# Designing a minibinder against a Dethiosulfovibrio cupin 2 domain

The target is a cupin 2 conserved barrel domain protein from the bacterium Dethiosulfovibrio. Cupins are compact proteins built around a β-barrel.

Target sequence: MKDLFVDYSGVRPRLDNGDMVQKVLARGGKLMLAETAFPKKGAVLPDHSHDHEQVTYMVKGRLLFSVEGVRREIGPGDSVYIPANAVHGARVLEDGTVAVDAFTPQREDFLE

The site combines strands and loops. Phe38, Val44, Leu45, Leu63 and Phe65 give it nonpolar surface, and the loop from Pro46 to Asp51 runs alongside. Charge is mixed: Arg14, Arg91 and Arg107 are positive, while Asp19, Glu68, Asp101 and Glu112 are negative.

The binder is an 89-residue helical minibinder that meets this site with helix 1, helix 4 and the loops at its two ends.

Starting binder sequence: MEIFPYSEAAAEAFSVATRKYMARFRQDPNARVTREEARDVVRRIARAAGVGDDKADVIFGEIVDAGLDKSEYQRAMRKIARRLGLPQR

Modelled complex:
Amino acid sequence: MKDLFVDYSGVRPRLDNGDMVQKVLARGGKLMLAETAFPKKGAVLPDHSHDHEQVTYMVKGRLLFSVEGVRREIGPGDSVYIPANAVHGARVLEDGTVAVDAFTPQREDFLE
Amino acid sequence: MEIFPYSEAAAEAFSVATRKYMARFRQDPNARVTREEARDVVRRIARAAGVGDDKADVIFGEIVDAGLDKSEYQRAMRKIARRLGLPQR
């Protein structure tokens, strides 16, 4: 049976490359939540796109976020909607930045 | 299986490619990225990361079989990003 509750302490990163740590959190059906942490400022999240709709919520720190060329600094408590196929990227403006992303449908590529 | 360390230069090259080809798809949804164009994309991103064309061509060959429509291009780019240590959100 699929677990409904995810204990954060038991989540292993799907990606950890020294500059970014990404963890898949709760997911099921058409929904997925993922967390991305950036230890050091200056990292660039390259522009990309996907069919999934996305909402980003800022937990800590600061990103210069871009969606289809519209750029805005976002910090704790801020959120961003990214439509399907919209080109988006970001630059990390503070050490220890943490964001959470919700996707629909699930990012199956995060589970590979 | 080899995953290369993050490179800001590679992230910029990846962004340039994304903007270029998504603009093509917006102008013509039936457009394709040719195999030759996709190889150039992988080589440019890899070179920016300090990775030679020989390794770039191996990565390319593992990911791209033929010319790509929009969805195929998006999926290929995600695979390229993973192989080159570039963050995806």
């Amino acid at each position: 049976m699929k677990d409904l509750f995810v204990d954060y302490s038991g989540v292993r990163p799907r990606l950890d490359n020294g500059d970014m740590v990404q963890k898949v959190l709760a997911r099921g059906g058409k929904l997925m939540l993922a967390e991305t942490a950036f230890p050091k400022k200056g990292a660039v999240l390259p522009d990309h796109s996907h069919d999934h709709e996305q909402v980003t919520y800022m937990v800590k720190g600061r990103l210069l976020f871009s969606v289809e060329g519209v750029r805005r600094e976002i910090g704790p408590g801020d959120s961003v909607y990214i439509p399907a196929n919209a080109v988006h990227g970001a630059r990390v403006l503070e050490d220890g930045t943490v964001a959470v992303d919700a996707f629909t449908p699930q990012r199956e590529d995060f589970l590979e | 299986m080899e995953i290369f360390p993050y490179s800001e230069a590679a992230a910029e090259a990846f962004s340039v490619a994304t903007r270029k080809y998504m603009a093509r798809f917006r102008q013509d949804p039936n457009a394709r990225v040719t195999r030759e164009e996709a190889r150039d994309v992988v080589r440019r991103i890899a070179r920016a990361a300090g990775v030679g064309d020989d390794k770039a061509d191996v990565i390319f060959g593992e990911i791209v079989d033929a010319g790509l429509d929009k969805s195929e291009y998006q999926r290929a780019m995600r695979k390229i990003a993973r192989r080159l240590g570039l963050p995806q959100r």

Structures and binding effects alike are computed, by scoring interfaces that a model generated; nothing here is measured. Each mutant is compared with the parent sequence, meaning the best design so far.

## The C-terminal loop and the Val44 side of helix 1

The mutant P87S puts a small polar residue in the binder's C-terminal loop. Computed binding stays level, and the parent sequence is kept. Pro87 lies against the target's Met20, Leu45 and Pro46. Ser87 keeps only Met20 but hydrogen-bonds to Asn17, while nearby backbone hydrogen bonds from Gly85, Gln88 and Arg89 disappear. The new polar contact may roughly offset the lost nonpolar ones.

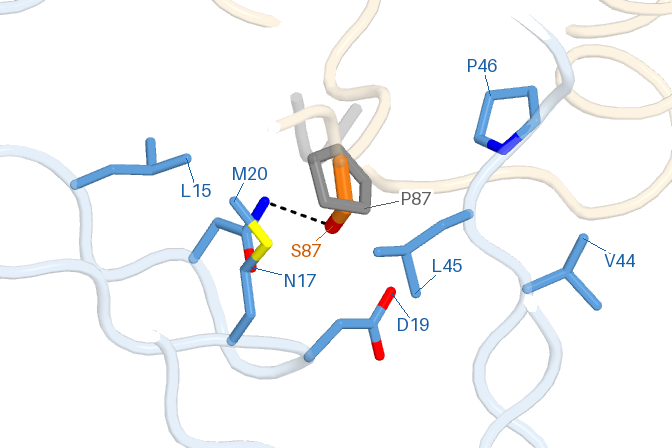
Close-up of P87S, with the old side chain in gray, the new one in orange and target residues including Asn17, Met20, Leu45 and Pro46 in blue. These views use one predicted model apiece and draw its polar contacts as dashes; some don't hold up in repeat predictions, and the text doesn't count them.

The mutant E12L puts a nonpolar residue in the middle of helix 1. The prediction shows no real change, so the parent sequence stands. Glu12 has no lasting contact with the target, and Leu12 only grazes the target's Val44. So slight a contact probably adds little.

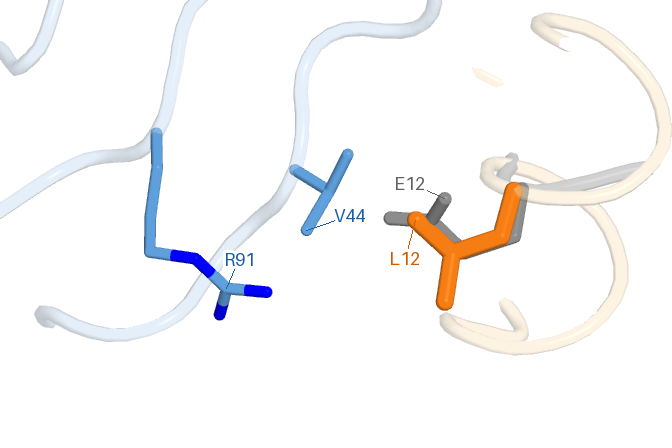
Close-up of E12L, with target residues Val44 and Arg91.

## Helix 1 along the Asp47 loop

The mutant Y6W/S15D/R19S changes the N-terminal loop and two positions on helix 1. It comes out far behind in the prediction, and none of the three is carried forward. In the parent sequence, Tyr6 touches the target's Asp19 and hydrogen-bonds to the backbone of Val44. Ser15 hydrogen-bonds to the backbone of Asp47, and Arg19 forms a salt bridge with the same residue. The model finds no reliable placement for the mutant, so its contacts cannot be read. Putting Asp15 near Asp47 while removing Arg19 probably creates a charge problem, but the replacements are not separated.

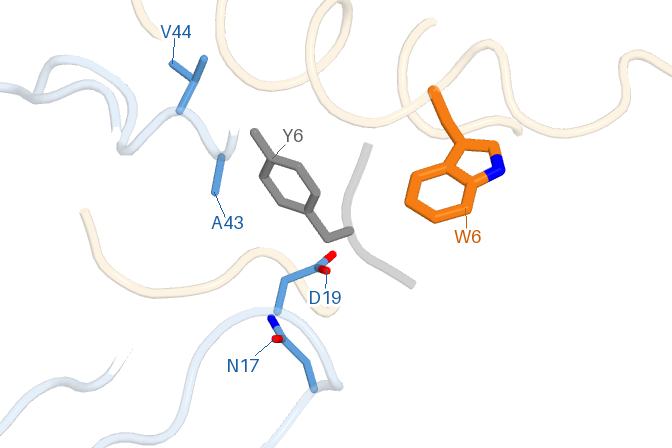
Close-up of Y6W, laid onto the earlier design's pose, with target residues Asn17, Asp19, Ala43 and Val44.

The mutant S15F/R82M/Q88E changes helix 1, helix 4 and the C-terminal loop together. Computed binding falls sharply, and the parent sequence remains. Ser15 holds the backbone of the target's Asp47, Arg82 pairs with Glu112 although Arg14 is close by, and Gln88 uses its own backbone to bond Gln22. Again the modelled complex is too uncertain to show what replaces these contacts. Bulky Phe15 may not fit where a small serine sits, though the blame could be shared.

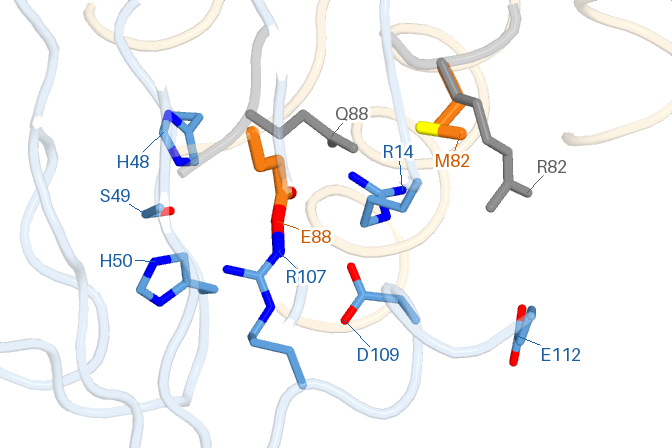
Close-up of Q88E and R82M, with target residues including Arg14, His48, Arg107 and Glu112.

The mutant E12D shortens the acidic side chain at position 12. Computed binding is essentially unchanged, and Glu12 stays. Neither acid makes a lasting contact with the target. Elsewhere, Met22, Lys70 and Ser71 gain contacts with the target's Ser49, Asn85 and Asp51, while Gly85 and Arg89 each lose a backbone hydrogen bond. Position 12 probably has little direct role in binding.

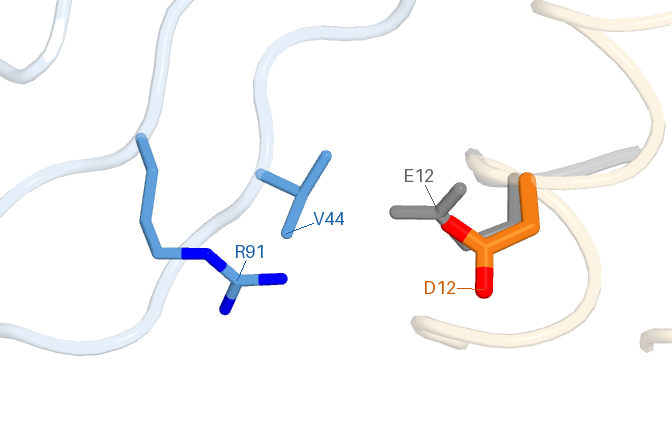
Close-up of E12D, with target residues Val44 and Arg91.

The mutant A11G/R82Y/L86R trims helix 1 and alters helix 4 and the loop after it. The prediction puts it far behind, and the parent sequence is kept. Ala11 rests on the target's Val44 and Pro46, but Gly11 only brushes Pro46. Tyr82 gives up the salt bridge to Glu112, and Arg86 loses Leu86's light touch on Pro46. The whole binder shifts, costing Tyr6 and Glu8 their contacts with Val44. Weaker nonpolar contact around Pro46 may contribute, but no single replacement can be blamed.

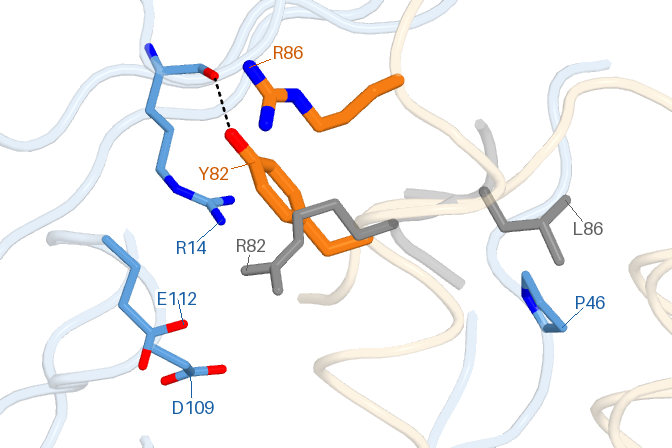
Close-up of R82Y and L86R, with target residues Arg14, Pro46, Asp109 and Glu112.

The mutant M22R brings a positive charge to the far end of helix 1. Computed binding goes down, so Met22 stays. Met22 sits against the target's Val87. Arg22 keeps that contact and adds a salt bridge to Glu68, but Arg26 loses its own salt bridge to the same residue. The charge pairing is therefore moved rather than added, which probably explains why the new arginine brings no benefit.

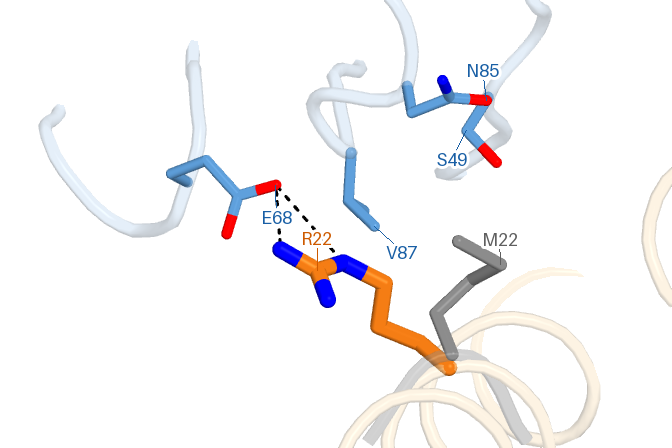
Close-up of M22R, with target residues Ser49, Glu68, Asn85 and Val87.

## The end of the chain on the barrel strands

The mutant R89M replaces the binder's last residue, a charged one, with a flexible nonpolar one. It comes out ahead in the prediction, and Met89 is carried into the new parent sequence. Arg89 has many polar links to the target, including a salt bridge with Asp101, a hydrogen bond to Thr56 and several bonds through its own backbone. Met89 keeps only the backbone bond to His48, but it lies against Thr36, Phe38, Leu45, Leu63 and Asp101. A nonpolar side chain probably suits the surface formed by Phe38, Leu45 and Leu63 better.

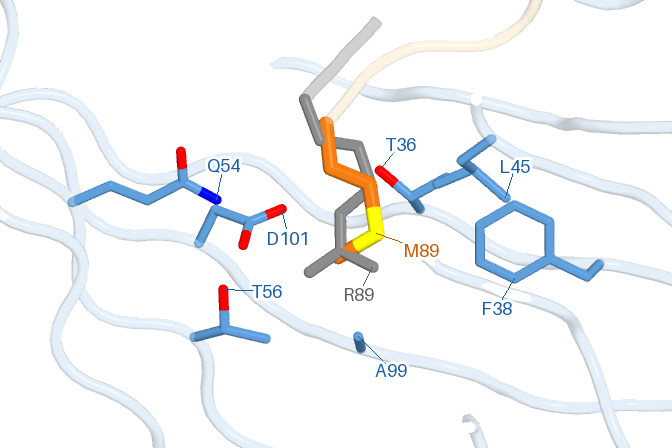
Close-up of R89M, with target residues including Thr36, Phe38, Leu45 and Asp101.

## Helix 4 beside Asn85 and Asp51

The mutant K70L makes a charged position on helix 4 nonpolar. Computed binding barely moves, and Lys70 is retained. In the new parent sequence, Lys70 forms a salt bridge with the target's Asp51 and a hydrogen bond with Asn85. Leu70 merely skims Asn85, and Ser71 also loses its hydrogen bond to Asp51. These losses look costly, yet the prediction hardly registers them, and the contacts do not show why.

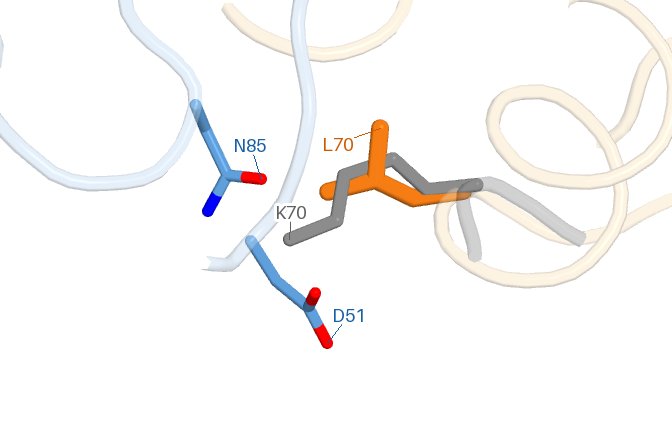
Close-up of K70L, with target residues Asp51 and Asn85.

The mutant Q74R adds a positive charge one helical turn further along. It comes out behind in the prediction, so Gln74 remains. Gln74 hydrogen-bonds to the target's Ser49 and Asn85 and touches His50. Arg74 keeps all of this and gains a salt bridge with Asp51, but Lys70 loses its salt bridge to Asp51 and its bond to Asn85. The two positive side chains probably compete for one acid, although that alone may not account for the drop.

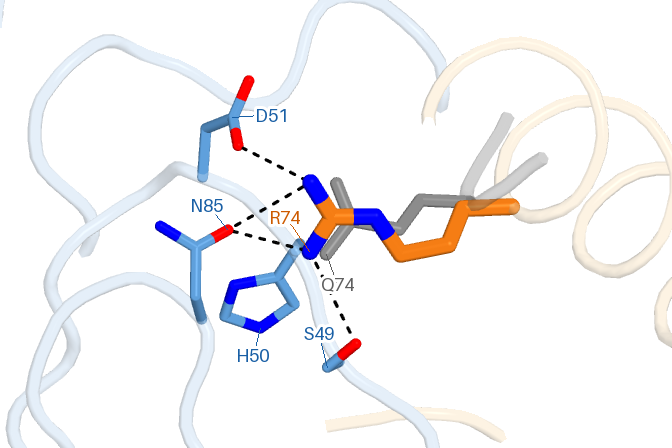
Close-up of Q74R, with target residues Ser49, His50, Asp51 and Asn85.

## Helix 1 at Pro46 and Asp47

The mutant F14D exchanges an aromatic residue on helix 1 for a small acid. Computed binding goes down, and Phe14 is kept. Phe14 rests on the target's Pro46. Asp14 still reaches that proline, while Arg78 and Met89 each lose a contact elsewhere. A charged side chain is probably a poorer partner for Pro46 than a broad aromatic one.

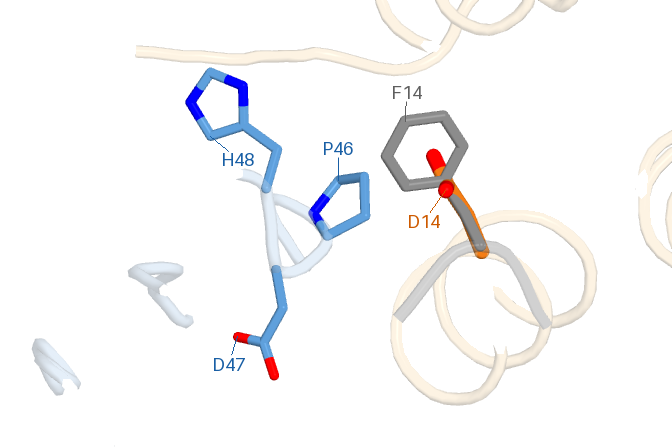
Close-up of F14D, with target residues Pro46, Asp47 and His48.

The mutant S15F/Q74H/G85T changes helix 1, helix 4 and the C-terminal loop. The prediction drops heavily, and the parent sequence stands. Ser15 bonds to the backbone of the target's Asp47, Gln74 bonds to Ser49 and Asn85, and Gly85 lightly meets Asn17. No dependable arrangement emerges for the mutant, so the fate of these contacts is unknown. The size of Phe15 may again be a difficulty, but the other two replacements could matter as well.

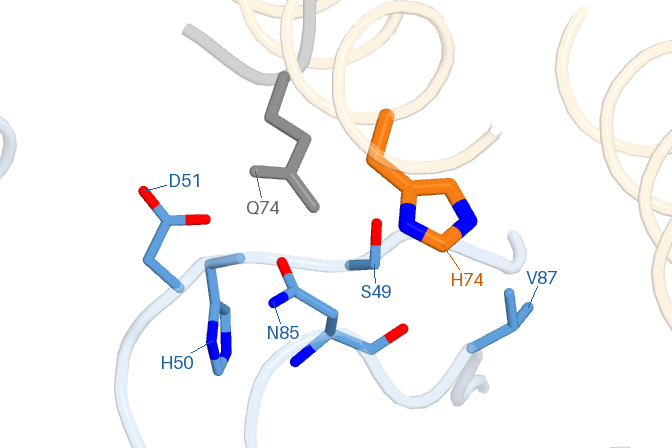
Close-up of Q74H, with target residues including Ser49, His50, Asp51 and Asn85.

The mutant M22R/R26Q/P87R moves charge along helix 1 and adds it to the C-terminal loop. It falls far behind in the prediction, and nothing is carried forward. Arg22 takes over the salt bridge to the target's Glu68, leaving Gln26 without a lasting contact. Arg87 pairs with Asp19 and also touches Met20, Ala43 and Leu45. Meanwhile Tyr6 loses Asp19, and Met89 loses Thr36 and Asp101. The new charge pairs probably fail to repay this disturbance, though the replacements cannot be judged singly.

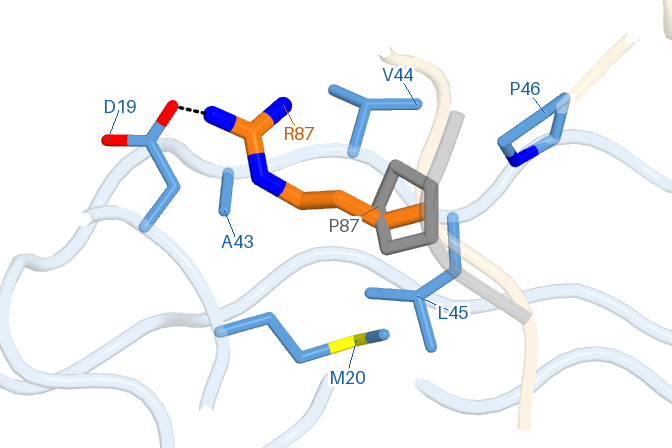
Close-up of P87R, with target residues including Asp19, Met20, Ala43 and Leu45.

The mutant S15H tests a larger polar side chain at position 15, with nothing else altered. Computed binding falls a long way, and Ser15 stays. Ser15 touches the target's Asp47 and hydrogen-bonds to its backbone. With His15 the model cannot settle on a trustworthy complex, so the new contacts are unknown. The likeliest reason is size: histidine is much bulkier than serine.

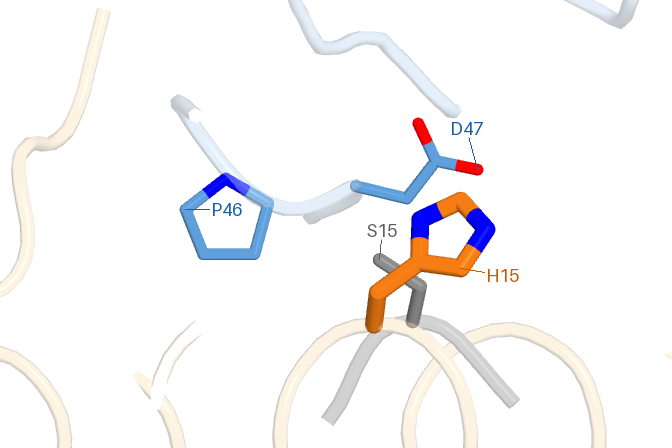
Close-up of S15H, with target residues Pro46 and Asp47.

## Both end loops and helix 4 near Arg107

The mutant P5K/R78N/P87L changes the N-terminal loop, helix 4 and the C-terminal loop. Computed binding goes up, and all three replacements join the parent sequence. Neither Pro5 nor Lys5 has a lasting contact with the target. Arg78 pairs with Asp109 but sits near the positive Arg107, whereas Asn78 hydrogen-bonds to the backbone of Ser49. Leu87 keeps Met20 and exchanges Leu45 for Asp19. Relief of the repulsion between Arg78 and Arg107 may help, but the gain belongs to the set.

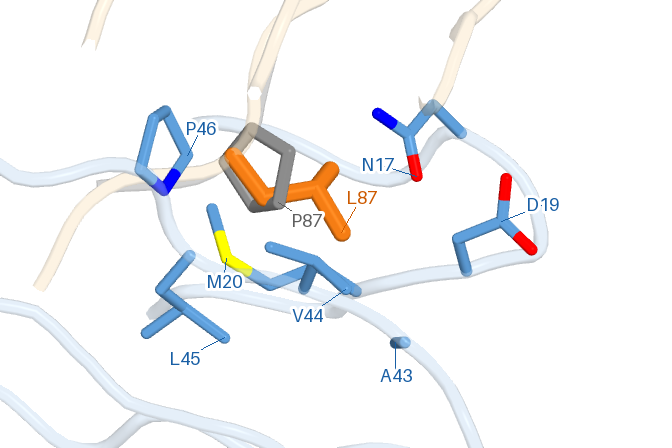
Close-up of P87L, with target residues including Asp19, Met20, Val44 and Leu45.

The mutant E8D/M22F/L87F shortens an acid on helix 1 and places aromatic residues on that helix and in the C-terminal loop. It comes out far behind in the prediction, and the parent sequence is unchanged. Glu8 touches the target's Val44 and forms a salt bridge with Arg91; Asp8 only skirts Gly42. Phe22 keeps Val87 and adds Ser49, and Phe87 keeps Asp19 and Met20 and adds Asn17. Losing the Arg91 salt bridge is a plausible cause, though the aromatic replacements are not cleared.

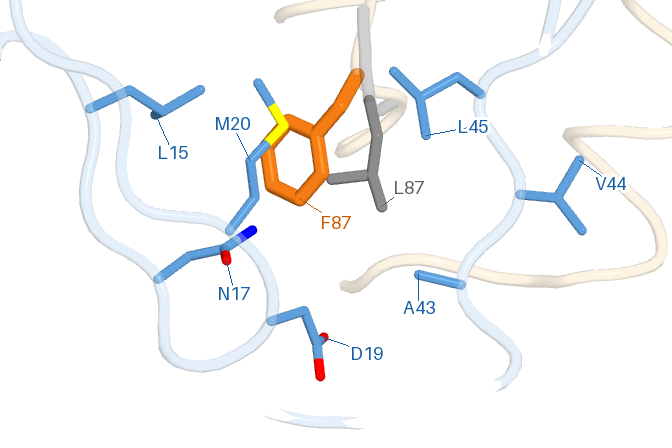
Close-up of L87F, with target residues including Asn17, Asp19, Met20 and Leu45.

The mutant F14N/T18E/R19L alters three positions on helix 1. Computed binding drops steeply, and none of them is adopted. Phe14 covers the target's Pro46 and His48, but Asn14 reaches only Pro46. Glu18 exchanges Thr18's hydrogen bond to the Asp47 backbone for bonds to Ser49. Leu19 loses Arg19's salt bridge with Asp47 and touches Val87 instead. Adding a negative charge beside Asp47 while removing a positive one is probably unfavorable, but the three effects remain entangled.

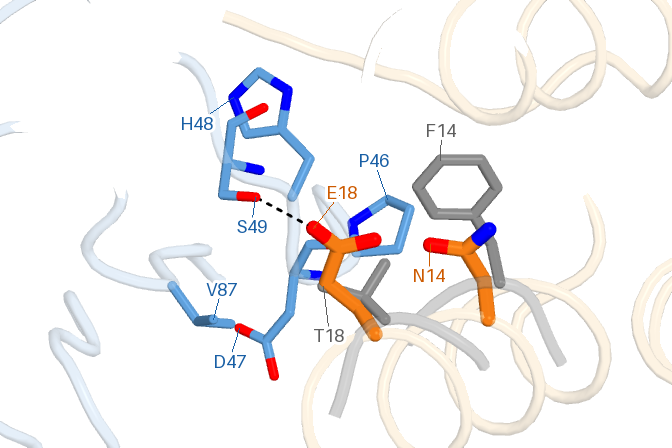
Close-up of T18E and F14N, with target residues including Pro46, Asp47, His48 and Ser49.

## The final sequence

The best design carries R89M and P5K/R78N/P87L, and its computed binding is far ahead of the starting design's.

Final binder sequence: MEIFKYSEAAAEAFSVATRKYMARFRQDPNARVTREEARDVVRRIARAAGVGDDKADVIFGEIVDAGLDKSEYQRAMNKIARRLGLLQM

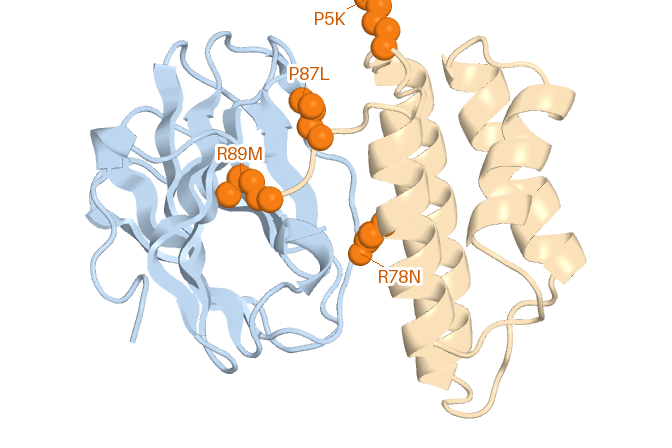
The whole final complex, with the target in pale blue, the binder in pale orange and the side chains that differ from the start as orange spheres.

## What this target wants from a binder

Whether any of these designs really binds is unknown; what follows is what the predictions favor.

Helix 1 carries much of the interface. Position 15 calls for a small polar side chain against the target's Asp47: histidine alone is predicted to be very damaging, and the mutants with phenylalanine or aspartate there also do badly. Position 14 favors an aromatic residue over Pro46. Aspartate alone weakens the prediction, and asparagine appears only in a losing combination. Position 22 favors methionine over arginine beside Val87, while phenylalanine there is not tested alone.

The last residue of the chain, position 89, favors a flexible nonpolar side chain for the surface around Phe38, Leu45 and Leu63. At position 87, serine is neutral and leucine belongs to a successful set; arginine and phenylalanine occur only in sets that fail.

On helix 4, position 74 favors a neutral polar side chain near Ser49 and Asn85 over arginine. Asparagine at position 78 is promising but not isolated. Positions 12 and 70 tolerate the changes tried.

Charge needs care. Keeping Glu8 opposite Arg91, Arg19 opposite Asp47 and Arg26 opposite Glu68 looks sensible, although each was changed only alongside other residues. A new salt bridge is no guarantee of a better prediction, especially when it takes a partner that another binder residue already uses.